Researcher: The target is a putative restriction endonuclease domain-containing protein from an unclassified Acidobacteriota bacterium, possibly just one domain of it.

Its sequence is: MEGAPERVRMTYDDLLALPDDGLRHELIDGEHFVSPSPGSAHQLIVGNLYLQIATFLREHPMGVVMLAPFDIVISRYDVVEPDLIYFSSERFKTTVGEKNAQGPPDLAIEVLSPSTRRRDEILKRRLYERSGVAEYWVVDPEIETIKVYVVQDGKYRLASELSREYEAMLSTPLLPGLTVPLAAVFQLP

The starting design, an 84-residue minibinder, is: MSEEERYKKLAEMAKELKRKSKNMTLAEKVKRVLDMLNRLLEIKSEDFEAFVKVAKEALKILKPYPGLQEELFERIIERYKEQR

Structure prediction before any mutation:
């Protein structure tokens, strides 16, 4: 319904037509991004965090946590595959289909890598903010921190910056009763 | 650069995309296709026939990109209406 932008924007239809090259393809405001396969530390940290949340949800069924790859279609110009996504039971029912989600999650989690750092810290933060994603967690494996952004009055504020160094515990009102030690998140073999 | 030179450059970009596509990564192909299309649409020419000649070649390249193809088609229609 808006007037045509000056630059051309790719859409989800374009992404779906692309041949499979085994890489992660995302759109942010119609700009195309490609990510290499994640390294072992990245995968293990995602898995550690997933285990904490999924184990909690098994005992306290209130929603669904999911792993990438899975397309989150926020708009035809905004299609992302966050490392972890959480949908409340109600939002899961209305948003998640067989092949993708048609709308934002309640929580998005990105584990930083050198190739995606700027995209995750700036572009995705702005996207999740304008899309009404209640919380955005940025997990930094290099300094073993988790930044927690929470929407307040339509804007993100940095609610906390947690560090393994200080033996921090992660919690959220999205998952009442969940407590995740950062030591457990960043534990590598 | 003149409009004629800009259209000539676009035709060369399209030819290069066709010829070298198998030696490019998918990410590189997408980037070049978007660059070509944006450059074409930035040309504000009164010469509708010249625009359509290049746009027809671009549409062939856009076959794998249904959203971009639709966008270009809409821009061709808009320019045709402006000629009236």
């Amino acid at each position: 319904m808006e007037g045509a932008p000056e630059r051309v924007r790719m859409t989800y239809d374009d992404l779906l037509a692309l041949p499979d090259d085994g890489l992660r393809h995302e759109l942010i405001d119609g700009e195309h991004f490609v990510s290499p396969s994640p390294g072992s530390a990245h995968q293990l940290i995602v898995g550690n965090l997933y285990l904490q949340i999924a184990t909690f949800l098994r005992e306290h069924p209130m929603g669904v946590v999911m792993l990438a790859p899975f397309d989150i279609v926020i708009s035809r110009y905004d299609v992302v595959e966050p490392d972890l996504i959480y949908f409340s039971s109600e939002r899961f029912k209305t948003t998640v289909g067989e092949k993708n989600a048609q709308g934002p999650p309640d929580l998005a989690i990105e584990v930083l890598s050198p190739s995606t750092r700027r995209r995750d810290e700036i572009l995705k933060r702005r996207l999740y903010e304008r899309s009404g994603v209640a919380e955005y967690w940025v997990v930094d494996p290099e300094i073993e921190t988790i930044k927690v952004y929470v929407v307040q009055d339509g804007k993100y504020r940095l609610a906390s910056e947690l560090s393994r160094e200080y033996e921090a515990m992660l919690s959220t009102p999205l998952l009442p009763g969940l407590t995740v030690p950062l030591a457990a998140v960043f534990q590598l073999p | 650069m003149s409009e004629e030179e800009r259209y000539k450059k676009l035709a060369e970009m399209a030819k290069e995309l066709k010829r070298k596509s198998k030696n490019m990564t998918l990410a590189e192909k997408v980037k070049r296709v978007l660059d070509m299309l944006n450059r074409l649409l930035e040309i504000k020419s009164e010469d509708f026939e010249a625009f359509v000649k290049v746009a027809k070649e671009a549409l062939k390249i856009l076959k794998p990109y249904p959203g971009l193809q639709e966008e270009l088609f809409e821009r061709i229609i808009e320019r045709y209406k402006e000629q009236r």

Where does it sit?

Modeller: Its second and fourth helices face the target's N-terminal stretch around Val8 and Met10, a helix carrying Asp14 and Ala17, the following loop with Leu18 and Pro19, and a strand bearing His32 and Val34. Every structure and binding effect here comes from computation, not experiment.

Researcher: With Pro64Met in the binder, is the prediction stronger or weaker binding?

Modeller: Much weaker, with no reliable placement on the target. Pro64 lies in a loop and only grazes target Ala17, so contacts explain little. Proline's rigidity may help position the neighbouring Tyr65 against target Leu18.

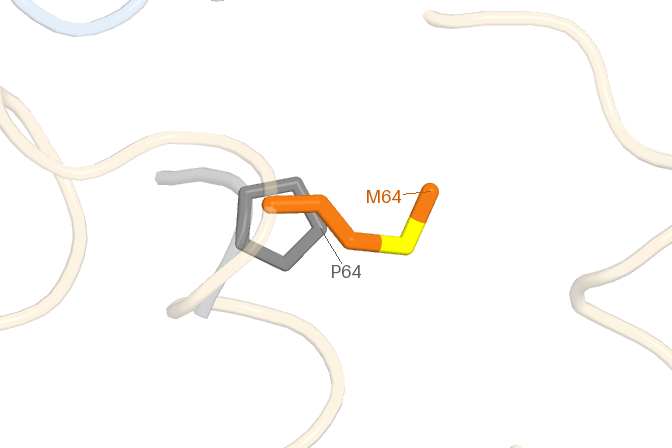
Pro64Met is shown with no target residue close enough to draw; close-ups colour the old side chain gray, the new one orange and target residues blue. Here and below, any dashes link polar atoms that lie close in one sampled model; some don't hold up in repeat predictions, and the text doesn't count them.

Researcher: How does Lys18Leu + Ala27Ser stack up against the incumbent, our best design so far?

Modeller: Far behind in predicted binding, and its position is uncertain. The binder's Lys18, in helix 1, has no consistent target contact, while Ala27 in helix 2 rests against target Val34. Either the lost surface charge or the added hydroxyl could be responsible.

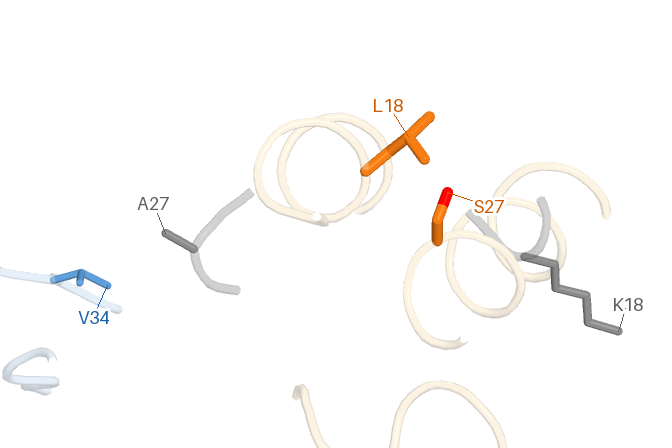
Lys18Leu + Ala27Ser is overlaid on the earlier pose, with target Val34.

Researcher: Up, down or flat: predicted binding after Leu41Lys?

Modeller: Sharply down, with no dependable complex. Leu41 in helix 2 lies against target Val8, and a charged lysine is probably a poor partner for that nonpolar side chain.

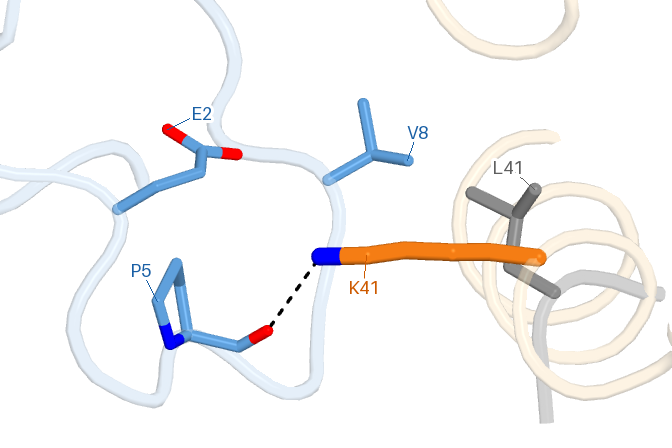
Leu41Lys is shown with target Glu2, Pro5 and Val8.

Researcher: Would Pro64Tyr strengthen the modelled grip?

Modeller: No, the predicted grip weakens greatly, and the docking is again unreliable. Both a flexible chain and an aromatic ring fare badly here, which suggests that proline's shaping of the loop matters more than its faint touch on target Ala17.

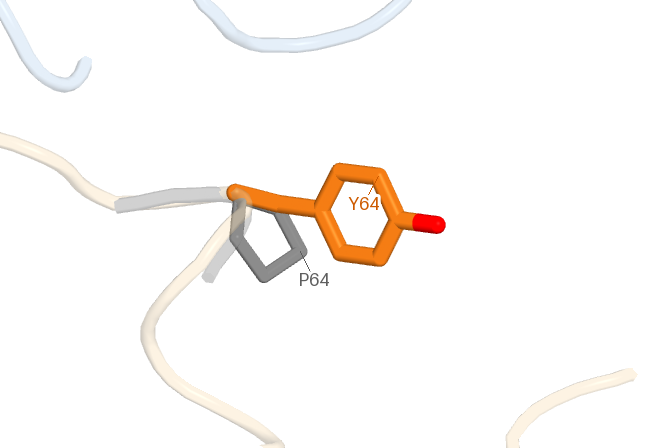
Pro64Tyr is shown with no target residue near enough to draw.

Researcher: Should I prioritize Leu26Glu + Glu71Asn when choosing binders to make?

Modeller: Yes, predicted binding rises, and this candidate becomes the incumbent. In helix 2, Leu26 touches target Leu18, Pro19, Asp21 and His25, and glutamate keeps only Leu18 and Pro19. In helix 4, Asn71 retains the contact with target Val8 and adds a hydrogen bond to the Arg9 backbone. A neutral amide may suit this acidic neighbourhood better than glutamate, though neither mutation is isolated.

Elsewhere, the binder's Leu34 reaches target Val8 and Tyr65 reaches Asp14 and Ala17, while Ala27 and Val30 lose their packing.

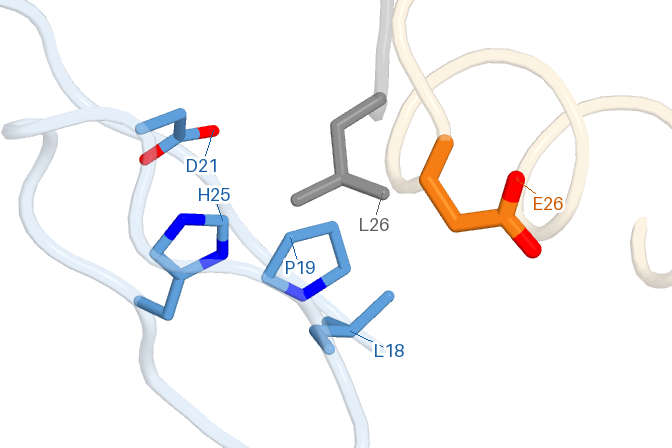
Leu26Glu is shown with target Leu18, Pro19, Asp21 and His25.

Researcher: Would you expect Lys9Glu + Val30Phe to give a stronger or weaker binder?

Modeller: Stronger, by prediction, so both mutations carry forward. Position 9, in helix 1, stays clear of the target. Val30 in helix 2 merely brushes target Met10 and Leu18, whereas phenylalanine settles against Met10 and Asp14. The binder repositions, with Leu34 extending to target Arg9 and Met10 and Tyr65 leaving Asp14 and Ala17. The ring plausibly fills space that valine leaves empty, but the charge reversal may also contribute.

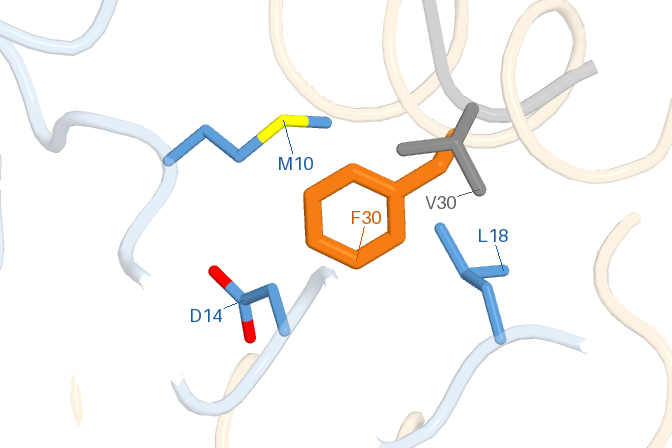
Val30Phe is shown with target Met10, Asp14 and Leu18.

Researcher: How does Leu34Glu + Ile76Ser compare with the incumbent?

Modeller: Far behind in modelled binding. The binder's Leu34 spans target Val8, Arg9 and Met10, and glutamate loses Met10. Ile76 in helix 4 presses against Val8, which serine hardly reaches. Asn71 gains a hydrogen bond to target Asp14, but that apparently cannot compensate for putting polar groups on a hydrophobic patch.

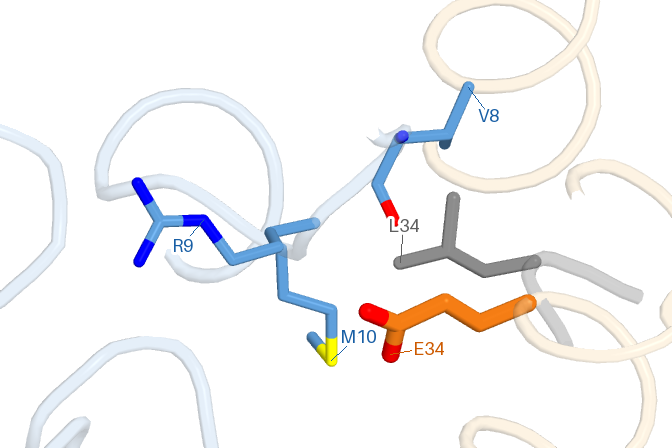
Leu34Glu is shown with target Val8, Arg9 and Met10.

Researcher: After Glu26Gly + Phe30Ala, is predicted binding up, down or flat?

Modeller: Down. Glycine gives up the contact with target Pro19, though its backbone hydrogen-bonds to Asp21. Alanine touches target Leu18 instead of Met10 and Asp14, and as the binder moves, Ile76 leaves Val8. Losing the ring's bulk is a likely cost, and glycine may also loosen helix 2.

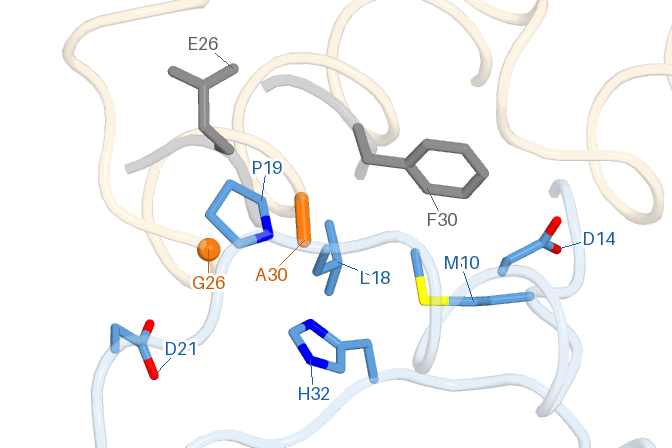
Glu26Gly + Phe30Ala is shown with target Met10, Asp14, Leu18, Pro19, Asp21 and His32.

Researcher: Would Leu68Val + Arg75Ala tighten the computed hold?

Modeller: No, it is predicted to loosen it. Both sit in helix 4. Leu68 covers target Ala17 and Leu18, whereas valine, in a rearranged complex, meets Val8 and makes a backbone hydrogen bond to Asp14. Arg75 forms a salt bridge with target Asp14 and a hydrogen bond to the Arg9 backbone. Alanine loses both and just skims Pro5. It also removes a positive charge near target Arg76, but that relief seems too small to offset the losses.

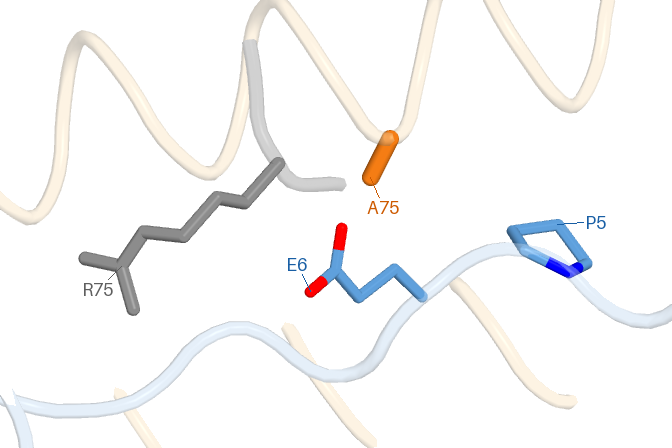
Arg75Ala is shown with target Pro5 and Glu6, the old binder overlaid on the new pose.

Researcher: Does Arg79Met deserve priority?

Modeller: No, predicted binding falls. Arg79 in helix 4 lies along target Pro5, Glu6 and Val8 and hydrogen-bonds to the Glu6 backbone. Methionine still contacts Glu6, Arg7 and Val8 but cannot donate that bond. This exposed stretch seems to want arginine's charged, hydrogen-bonding tip as well as a long chain.

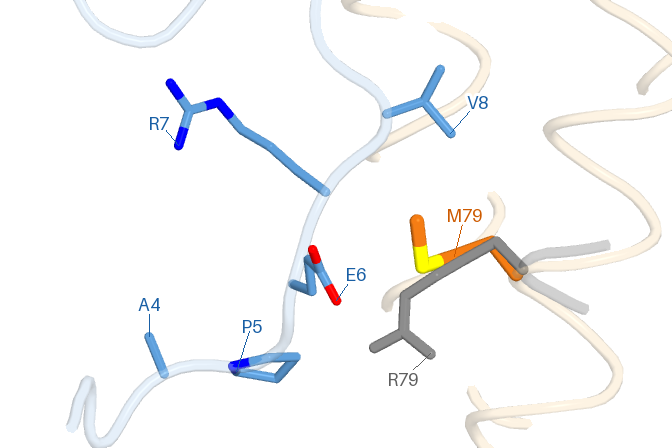
Arg79Met is shown with target Ala4, Pro5, Glu6, Arg7 and Val8.

Researcher: Is Lys44Leu + Leu68Arg predicted to be stronger or weaker?

Modeller: Far weaker, with no trustworthy binding position. Lys44 sits in a binder loop without lasting target contact. Leu68 covers the nonpolar target Ala17 and Leu18, so a bulky, charged arginine there is the likelier problem, although the pair cannot be separated.

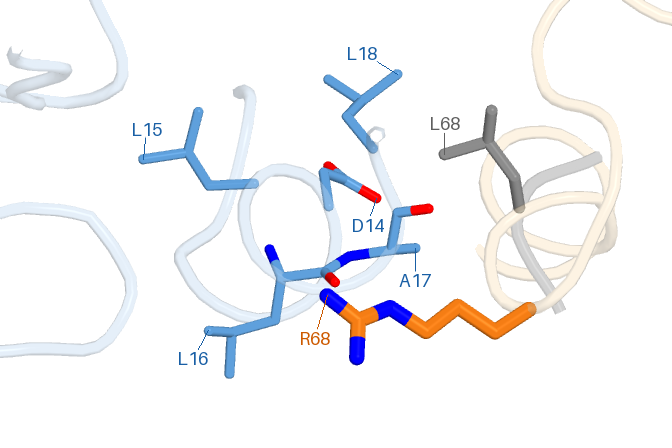
Leu68Arg is overlaid on the earlier pose, with target Asp14, Leu15, Leu16, Ala17 and Leu18.

Researcher: Where does Lys44Trp + Gln83Ile stand against the incumbent?

Modeller: Far behind in predicted binding. Tryptophan gains a contact with target Pro5, while isoleucine, at the end of helix 4, loses glutamine's slight touch on it. The binder moves, gaining contacts around target Val8, but Tyr65 leaves Pro19 and Leu68 leaves Ala17. Gains at one edge may come at the other's expense, though the contacts hardly explain so large a drop.

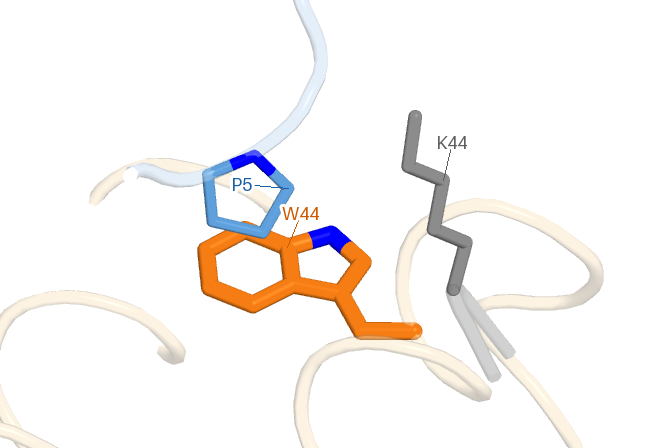
Lys44Trp is shown with target Pro5.

Researcher: Up, down or flat for Arg79Tyr + Glu82Tyr in the predictions?

Modeller: Down. Tyr79 lies against target Pro5, Arg7 and Val8, and hydrogen-bonds to the backbone of Arg7 rather than Glu6. Tyr82, also in helix 4, reaches target Ala4, where glutamate has no regular contact. Like methionine, tyrosine lacks arginine's charge and its bond to Glu6, which may be the shared cost, though Tyr82 could contribute.

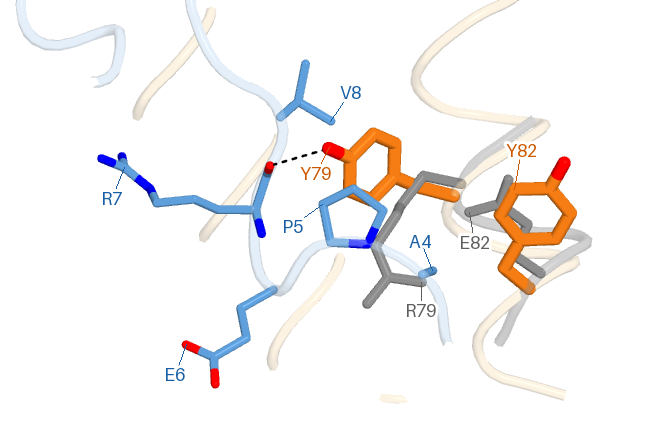
Arg79Tyr + Glu82Tyr is shown with target Ala4, Pro5, Glu6, Arg7 and Val8.

Researcher: Would Lys44Glu strengthen the predicted grip?

Modeller: No, modelled binding stays about level, and the incumbent remains. Neither side chain holds a target contact, so the sign of the charge seems unimportant here. That does not show hydrophobic residues are tolerated, since both candidates with one here also carry another mutation.

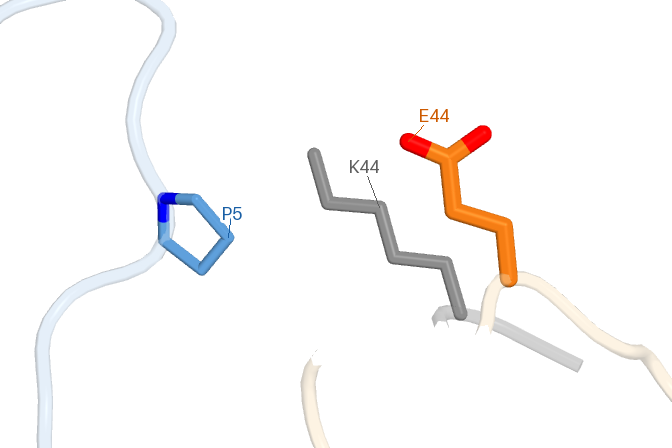
Lys44Glu is shown with target Pro5.

Researcher: Should I prioritize Ala27Ser alone?

Modeller: Yes, predicted binding rises, making it the new incumbent. Ala27 only brushes target Leu18, His25 and His32. Serine nestles against His32 and hydrogen-bonds to both its backbone and its side chain, as suits a small polar residue beside a strand. The binder resettles, bringing Glu26 and Phe30 onto target His32, although Glu26 leaves Pro19 and nears the like-charged Asp21.

The earlier candidate with this serine may have suffered from Lys18Leu, or from lacking the mutations adopted since.

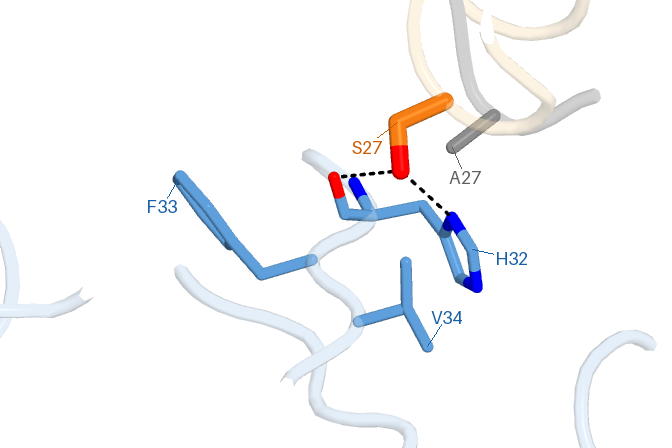
Ala27Ser is shown with target His32, Phe33 and Val34, the old binder overlaid on the new pose.

Researcher: Which design is best overall?

Modeller: That one, carrying Lys9Glu + Leu26Glu + Ala27Ser + Val30Phe + Glu71Asn. Its predicted binding is far better than the starting design's, and its interface is modelled with confidence.

Its sequence is: MSEEERYKELAEMAKELKRKSKNMTESEKFKRVLDMLNRLLEIKSEDFEAFVKVAKEALKILKPYPGLQENLFERIIERYKEQR

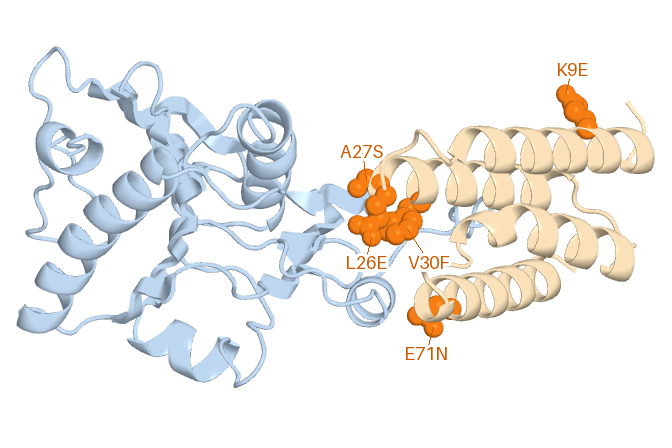
The final complex shows the target in pale blue and the binder in pale orange, with side chains that differ from the start as orange spheres.

Researcher: What does this target want from a binder?

Modeller: The predictions favor a hydrophobic centre on target Val8, Met10, Leu18 and Pro19, supplied by the binder's Leu34, Leu68 and aromatic Phe30 and Tyr65. Around it they favor well-placed polar groups. The binder's Ser27 hydrogen-bonds to target His32, Asn38 to the Val8 backbone, Asn71 to Asp14 and Arg79 to the Glu6 backbone. Binder Arg75 forms a salt bridge with target Asp14, and binder Lys31 with target Glu31.

They disfavor replacing the binder's Pro64 or Arg79, or putting lysine at 41. With less certainty, because those mutations come in pairs, they also disfavor charge at 34 or 68, smaller side chains at 30, 68, 75 or 76, and hydrophobic additions at the periphery.